Dihydrofolate reductase poses a mixed chemical problem at this site. Leucine, phenylalanine, methionine and proline side chains lie among lysines, an arginine and polar loop backbones, so a binder must cover greasy surface without leaving charges or hydrogen-bonding groups stranded. The binder here is a nanobody (VHH).

Target sequence: MKAIVCADINWGIGKGTGMLFHIPADLKFFKEKTMGSTVIMGRTTFLSLPGQKALPGRKNIVLTRDENWSVENVTVCHGIDGLADIIENGENVFLMGGEAVYNELIDSCDEAYVTRVNADGKAEKFFPDLDRRAGWKLVERSAAQESNGYVFTFDRYVKK

Starting nanobody: QVQLQESGGGLVQAGGSLRLSCAASGNIDGIFLMGWYRQAPGKEREFVAGITIVDDTFYADSVKGRFTISRDNAKNTVYLQMNSLKPEDTAVYYCAVHESSSYGSASGLLYWGQGTQVTVSS

Modelled complex:
Amino acid sequence: MKAIVCADINWGIGKGTGMLFHIPADLKFFKEKTMGSTVIMGRTTFLSLPGQKALPGRKNIVLTRDENWSVENVTVCHGIDGLADIIENGENVFLMGGEAVYNELIDSCDEAYVTRVNADGKAEKFFPDLDRRAGWKLVERSAAQESNGYVFTFDRYVKK
Amino acid sequence: QVQLQESGGGLVQAGGSLRLSCAASGNIDGIFLMGWYRQAPGKEREFVAGITIVDDTFYADSVKGRFTISRDNAKNTVYLQMNSLKPEDTAVYYCAVHESSSYGSASGLLYWGQGTQVTVSS
Repeated sequence: MKAIVCADINWGIGKGTGMLFHIPADLKFFKEKTMGSTVIMGRTTFLSLPGQKALPGRKNIVLTRDENWSVENVTVCHGIDGLADIIENGENVFLMGGEAVYNELIDSCDEAYVTRVNADGKAEKFFPDLDRRAGWKLVERSAAQESNGYVFTFDRYVKK
Repeated sequence: QVQLQESGGGLVQAGGSLRLSCAASGNIDGIFLMGWYRQAPGKEREFVAGITIVDDTFYADSVKGRFTISRDNAKNTVYLQMNSLKPEDTAVYYCAVHESSSYGSASGLLYWGQGTQVTVSS
């Protein structure tokens, strides 16, 4: 399983109910990486999607403890045990947040695509600091890019 | 500020087609999503369709397969092609834009057009 995330210099990912940054190049990267794949998200992240509808062209999996929650065209999982079968039998499974889902499942990832924004977004929600997490190593960093006034790199981490 | 100009509404017989347009102008650099909502008499406004700046499209279940949303990047204009229209599609259709950031619509302003009437006769 792979994580995909946009994080600031402090590993910040959000403030209140929102993302920190509007970065069109990162939105394009996310679509290119995840299209045709399976995406796993928390219920709150799903409910923030346009029209509360599944991301098109991707198999959507929502992790929630609410046994009575269901949505058309969405696979609902109520625990980690249900995810093990999906991860083992599926190719290119991406974990897309939010904070609680990242924290619960980061150790089940073997790879992370991290868009690192060279700014302090004053975040209230965070991704695990992979520079300090045992077993994780930065293996790729793109040239610095700029989009919508933000400077960032596309980083890839692997778990050893 | 974002300004929205809608066009293309009207009267059509059931089974017919209409094409709605919405042009956005003003401070448009932050637009993430453009789309359409509708409101029938005595009902709440409901989502119809949306398209993101990366061309992901979203549809209400009631219109999926009959309606197609598209955009012209050069003109900041979205189109709603409405085929196989039913009397139940009769409503005022509102163009809407979100300035907010990404998937996970956390914040940001929601701007509305003034609406265009679509009437589908049986």

All structures and outcomes come from computation, not from experiment. Residues are numbered sequentially along each chain, without an antibody numbering scheme. Each design makes its replacements in the incumbent, the best nanobody so far.

## Design 1

Does the Phe32→Leu/Ile53→Gly variant gain or lose affinity compared with the starting nanobody?

Result: It is predicted to lose a great deal and is dropped. Phe32 in CDR1 and Ile53 in CDR2 both rest on target Leu27, and Ile53 also meets target Pro24. The variant has no reliable pose, perhaps because shrinking both side chains uncovers this hydrophobic patch.

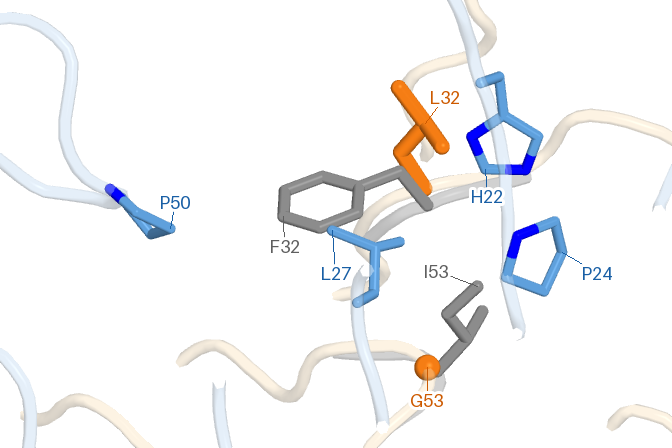
Phe32→Leu/Ile53→Gly overlaid on the earlier pose, with old side chains gray, new ones orange, and target His22, Pro24, Leu27 and Pro50 blue. Dashes in these pictures mark polar contacts in a single prediction; the description keeps to bonds found in a majority of the models.

## Design 2

What does Val54→Glu/Ala106→Thr do to binding?

Result: It severely impairs predicted binding, so the incumbent stays. Val54 in CDR2 lies against target Leu27, Lys28 and Lys31, while Ala106 in CDR3 grazes target Thr17. No dependable pose remains. Glutamate might seem to suit the lysines, but probably fits poorly against their hydrocarbon stems and the leucine.

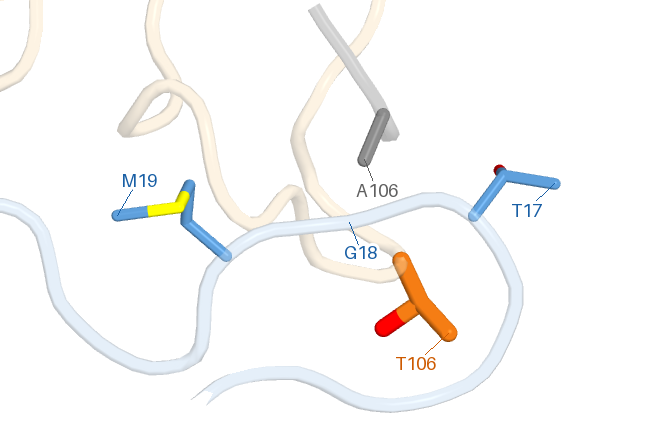
Ala106→Thr overlaid on the earlier pose, beside target Thr17, Gly18 and Met19.

## Design 3

Is Ile53→Thr/Tyr103→Phe at least as good as the incumbent?

Result: No, its computed binding falls far short, with no trustworthy pose. Tyr103 in CDR3 nestles among target Phe30, Leu49 and Leu55. Phenylalanine removes its hydroxyl, while threonine brings polarity to Ile53's greasy contact; either could be responsible.

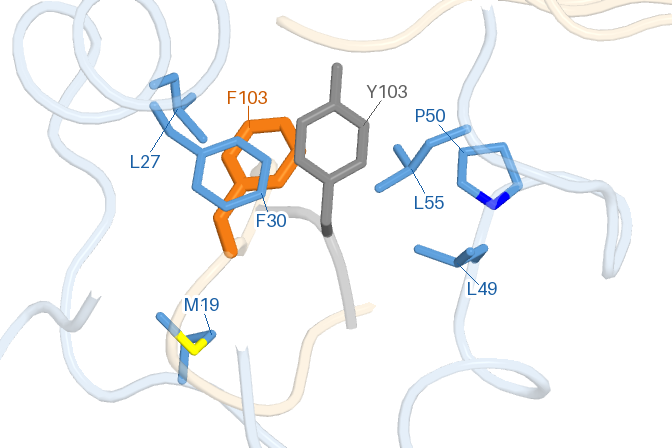
Tyr103→Phe overlaid on the earlier pose, among target Leu27, Phe30, Leu49 and Leu55.

## Design 4

Does Asp55→Gly/Ser105→Thr bring about stronger binding?

Result: No, modelled binding weakens sharply and the pose becomes uncertain. Asp55 in CDR2 only brushes target Lys31, and Ser105 in CDR3 only brushes target Ser48, so the contacts do not explain the loss.

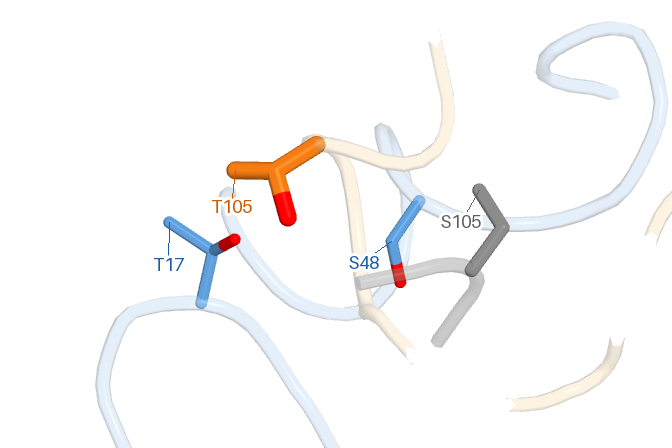
Ser105→Thr overlaid on the earlier pose, near target Thr17 and Ser48.

## Design 5

Is binding preserved, improved or reduced following Ile53→Gln/Ala106→Gly?

Result: It is predicted to be greatly reduced, and the nanobody cannot be placed reliably. Glutamine puts a polar amide where isoleucine covers target Pro24 and Leu27, a plausible mismatch. Glycine, near target Thr17, may also loosen CDR3.

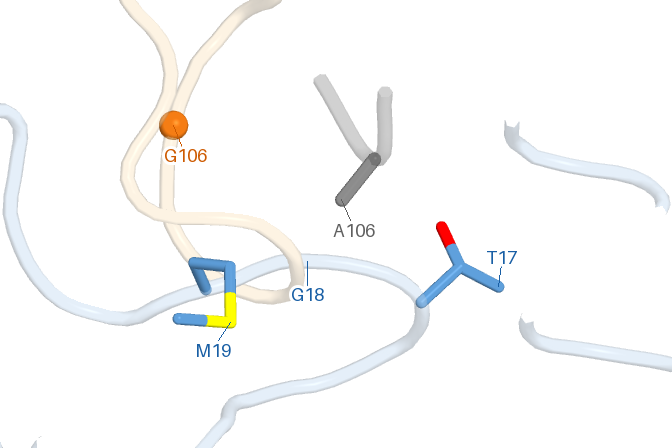
Ala106→Gly overlaid on the earlier pose, beside target Thr17, Gly18 and Met19.

## Design 6

Would one expect Glu99→Leu/Gly104→Tyr to bind less well than the incumbent?

Result: Yes, far weaker binding is expected, and the starting nanobody stays. In CDR3, Glu99 has no steady target partner, while the Gly104 backbone hydrogen-bonds to target Ser48. The variant finds no convincing pose, possibly because a bulky ring crowds that spot.

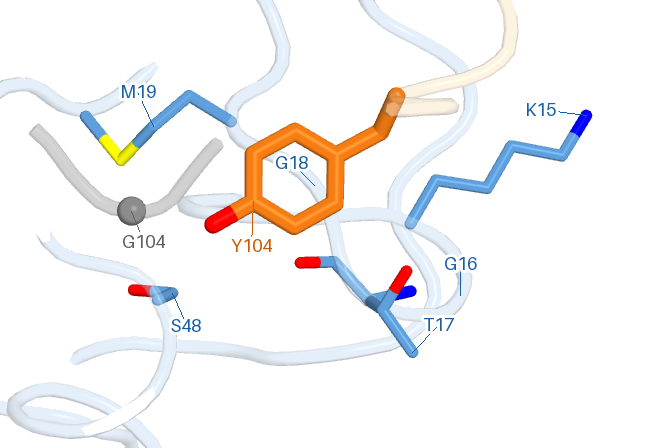
Gly104→Tyr overlaid on the earlier pose, near target Thr17, Met19 and Ser48.

## Design 7

Does the Gly30→Ser/Ser107→Thr variant gain or lose affinity?

Result: It gains predicted affinity and becomes the incumbent. Position 30 in CDR1 gives up a faint contact with target His22, and Thr107 in CDR3 begins to graze target Thr17 and Gly18. The benefit may be indirect: binder Ser101 gains a hydrogen bond to the backbone of target Phe21, and binder Tyr103 reaches target Pro50.

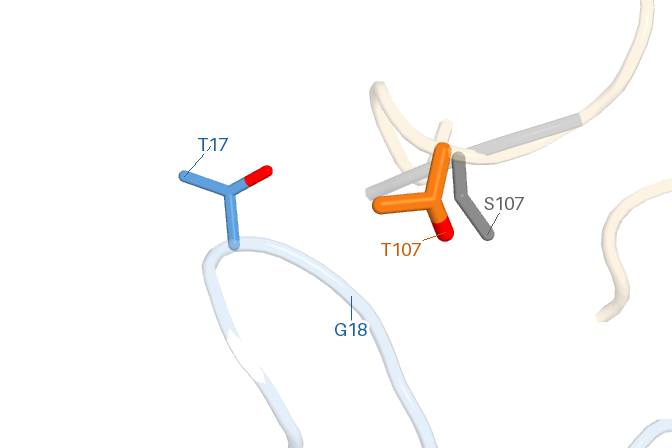
Ser107→Thr beside target Thr17 and Gly18.

## Design 8

What does Asp56→Thr/Tyr103→Met do to binding?

Result: It badly impairs computed binding, leaving no credible pose. Asp56 in CDR2 forms salt bridges with target Lys31 and Arg58, which neutral threonine cannot make. Methionine removes the aromatic ring lying against target Phe30, Leu49, Pro50 and Leu55. Both losses plausibly contribute.

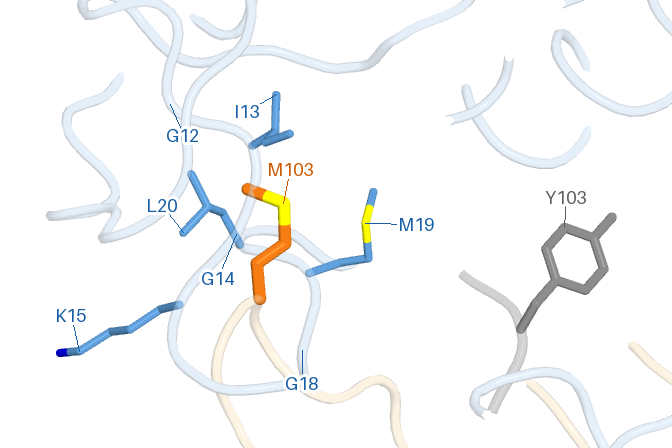
Tyr103→Met overlaid on the earlier pose, with target Ile13, Lys15, Met19 and Leu20.

## Design 9

Does Val54→Met/Glu99→Thr at least match the incumbent?

Result: No, predicted binding falls far below it, and the pose is unresolved. Methionine is hydrophobic but may be too long for valine's place against target Leu27, Lys28 and Lys31. Glu99 only skims target His22, though a role in shaping CDR3 cannot be excluded.

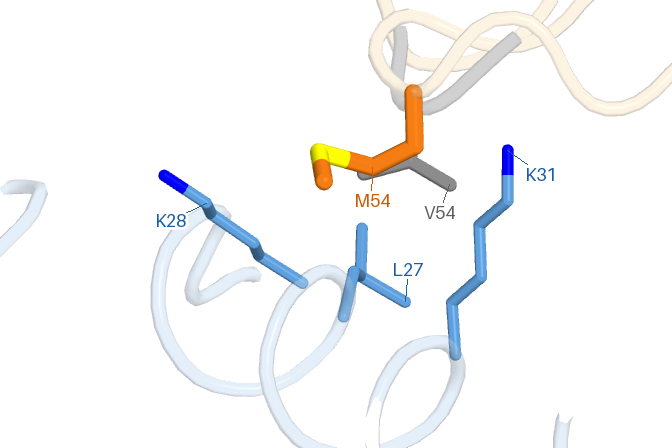
Val54→Met overlaid on the earlier pose, against target Leu27, Lys28 and Lys31.

## Design 10

Does Val54→Glu/Phe58→Met produce stronger binding?

Result: No, modelled binding is much weaker, with no dependable pose. Phe58 in CDR2 spreads over target Pro50, Lys53, Leu55 and Pro56, where a flexible chain may substitute poorly for a flat ring. Glutamate again introduces charge beside target Leu27, so the blame cannot be assigned.

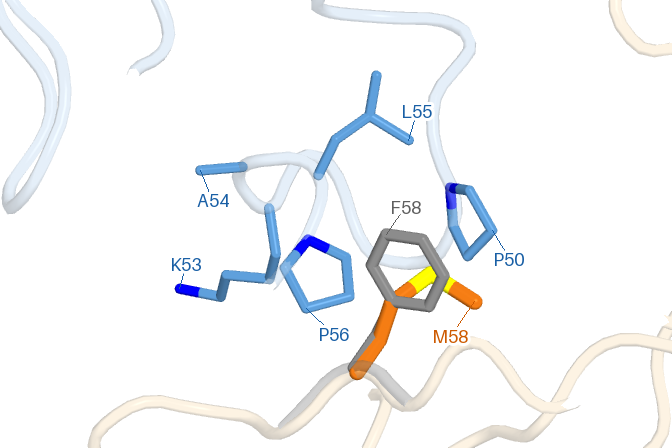
Phe58→Met overlaid on the earlier pose, against target Pro50, Lys53, Leu55 and Pro56.

## Design 11

Is binding preserved, improved or reduced after Phe58→Trp/Ser100→Arg?

Result: Predicted binding is heavily reduced, and the placement is unreliable. Tryptophan may overfill phenylalanine's seat by target Pro50 and Pro56. Alternatively, arginine may bring unwelcome bulk and positive charge where Ser100 in CDR3 lightly meets target His22.

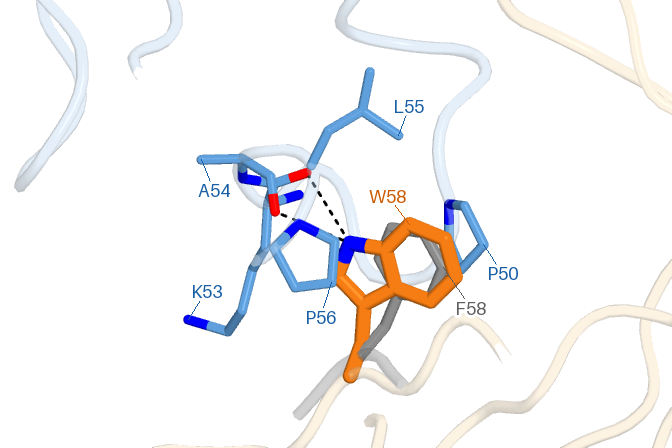
Phe58→Trp beside target Pro50, Lys53, Leu55 and Pro56.

## Design 12

Would one anticipate weaker binding from Phe58→Met/Ser101→Met?

Result: Yes, far weaker binding is predicted, and Design 7 remains the incumbent. No clear pose emerges. Besides removing the Phe58 ring, the pair removes the hydroxyl of Ser101, a CDR3 residue that hydrogen-bonds to target Phe21 and His22. Either loss could matter.

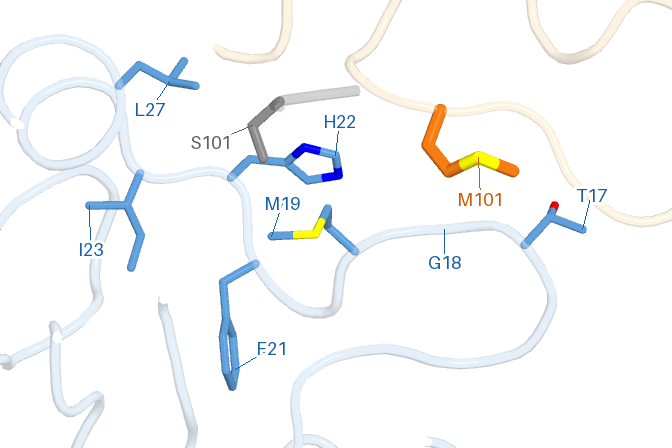
Ser101→Met overlaid on the earlier pose, near target Met19, Phe21 and His22.

## Design 13

Does Leu33→Ala/Gly104→Asn gain or lose affinity against the incumbent?

Result: It gains computed affinity, and both replacements carry forward. Gly104 only skirts target Ser48 and Leu49 in Design 7, whereas Asn104 contacts target Met96 and hydrogen-bonds to target Tyr102. A modest polar side chain may fit where tyrosine would not. Ala33 in CDR1 largely lets go of target Pro50, as does binder Tyr103, but binder Phe32 and Phe47 settle against it. The backbone of binder Asp29 also gains a hydrogen bond to target His22.

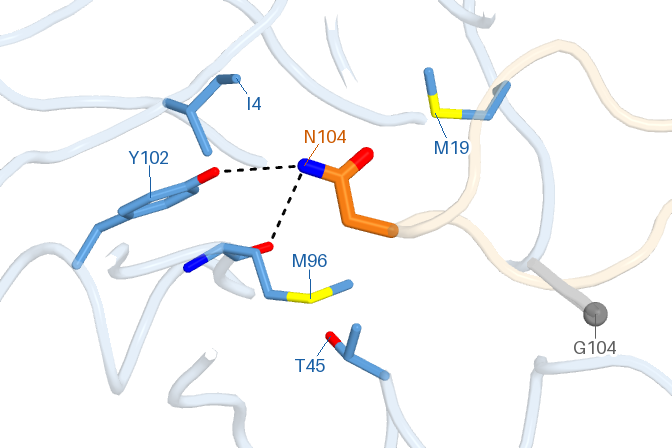
Gly104→Asn near target Thr45, Met96 and Tyr102, with the old binder overlaid on the new pose.

## Design 14

What does Ser101→Lys/Ser105→Ala do to binding?

Result: It leaves predicted binding about unchanged, so the incumbent stays. The serines' hydrogen bonds to target Phe21 and Ser48 give way to Lys101 leaning on target Leu20 and Ala105 grazing target Leu47. Binder Tyr103 and Asn104 lose their packing with target Leu27 and Met96, respectively. Ser101 thus seems dispensable here, casting suspicion on Phe58→Met in Design 12.

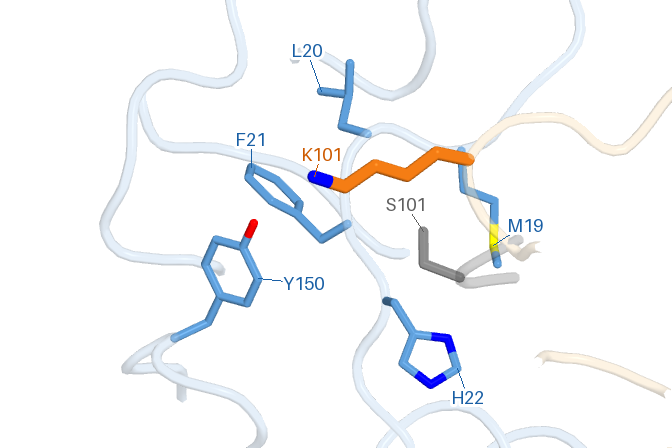
Ser101→Lys near target Leu20, Phe21 and His22, with the old binder overlaid on the new pose.

## Design 15

Does Tyr59→Trp/Ser100→Asp meet the bar set by the incumbent?

Result: Yes, it roughly matches in modelled binding, but is not adopted. Either ring at CDR2 position 59 hardly reaches target Lys53. Position 100 trades a backbone hydrogen bond to target His22 for light contact with target Met19 and His22, perhaps offset by binder His98 meeting target Pro50.

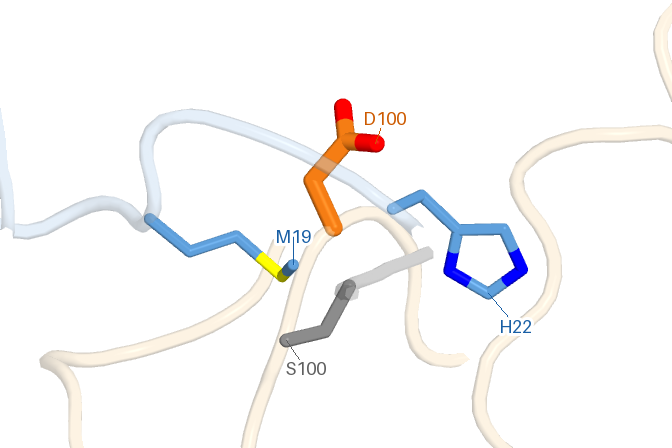
Ser100→Asp beside target Met19 and His22.

## Design 16

Does Ser102→Gly/Thr107→Val bring about stronger binding?

Result: Yes, stronger binding is predicted, and both CDR3 replacements are kept. Val107 sits against target Thr17, which threonine only grazes, suggesting that a methyl suits this spot better than a hydroxyl. Gly102 gives up serine's contact with target Met19, but binder Ser30 takes it over, while binder Ala33 and His98 close on target Pro50. These gains apparently outweigh the lost salt bridge between binder Asp56 and target Lys31.

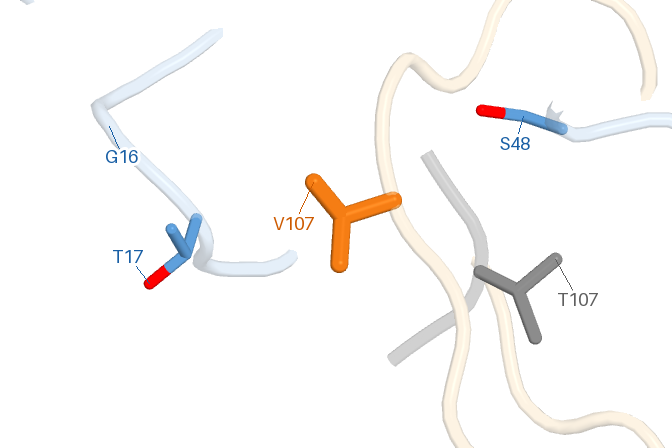
Thr107→Val beside target Gly16, Thr17 and Ser48.

## What the target wants

Design 16 is the best overall, with predicted binding far better than the start and a confidently modelled interface. It carries Gly30→Ser/Leu33→Ala/Ser102→Gly/Gly104→Asn/Ser107→Val.

Final nanobody: QVQLQESGGGLVQAGGSLRLSCAASGNIDSIFAMGWYRQAPGKEREFVAGITIVDDTFYADSVKGRFTISRDNAKNTVYLQMNSLKPEDTAVYYCAVHESSGYNSAVGLLYWGQGTQVTVSS

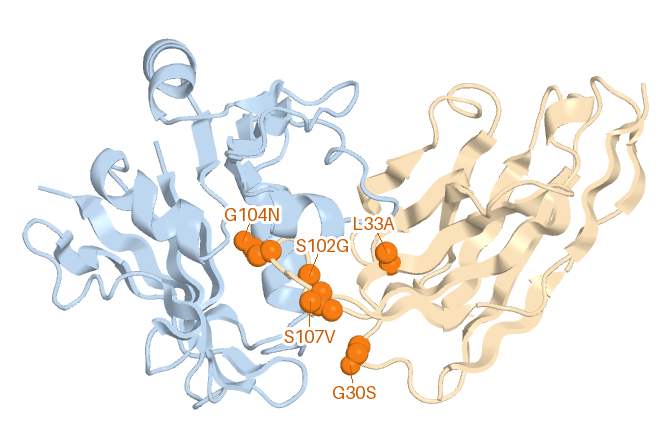
The final complex, with the target pale blue, the binder pale orange and side chains that differ from the start as orange spheres.

The predictions favor a hydrophobic core on the binder: aliphatic Ile53 and Val54 against the helix bearing target Leu27, and aromatic Phe32, Phe47, Phe58 and Tyr103 across the surface formed by target Leu27, Phe30, Pro50 and Leu55. Around it, they favor acidic Asp56 facing target Arg58, and backbone hydrogen bonds from CDR1 and CDR3 to target His22.

Predicted gains come with compact residues at binder positions 30, 33 and 102, an amide at 104 that reaches target Tyr102, and a small branched side chain at 107. Because replacements come in pairs, each individual preference is an inference.

With that caution, the predictions favor avoiding polar residues or glycine at binder position 53, longer or charged ones at 54, methionine or tryptophan at 58, replacement of Tyr103, and a large ring at 104. Light contact is no guarantee that a position is free to change, as Asp55→Gly/Ser105→Thr shows.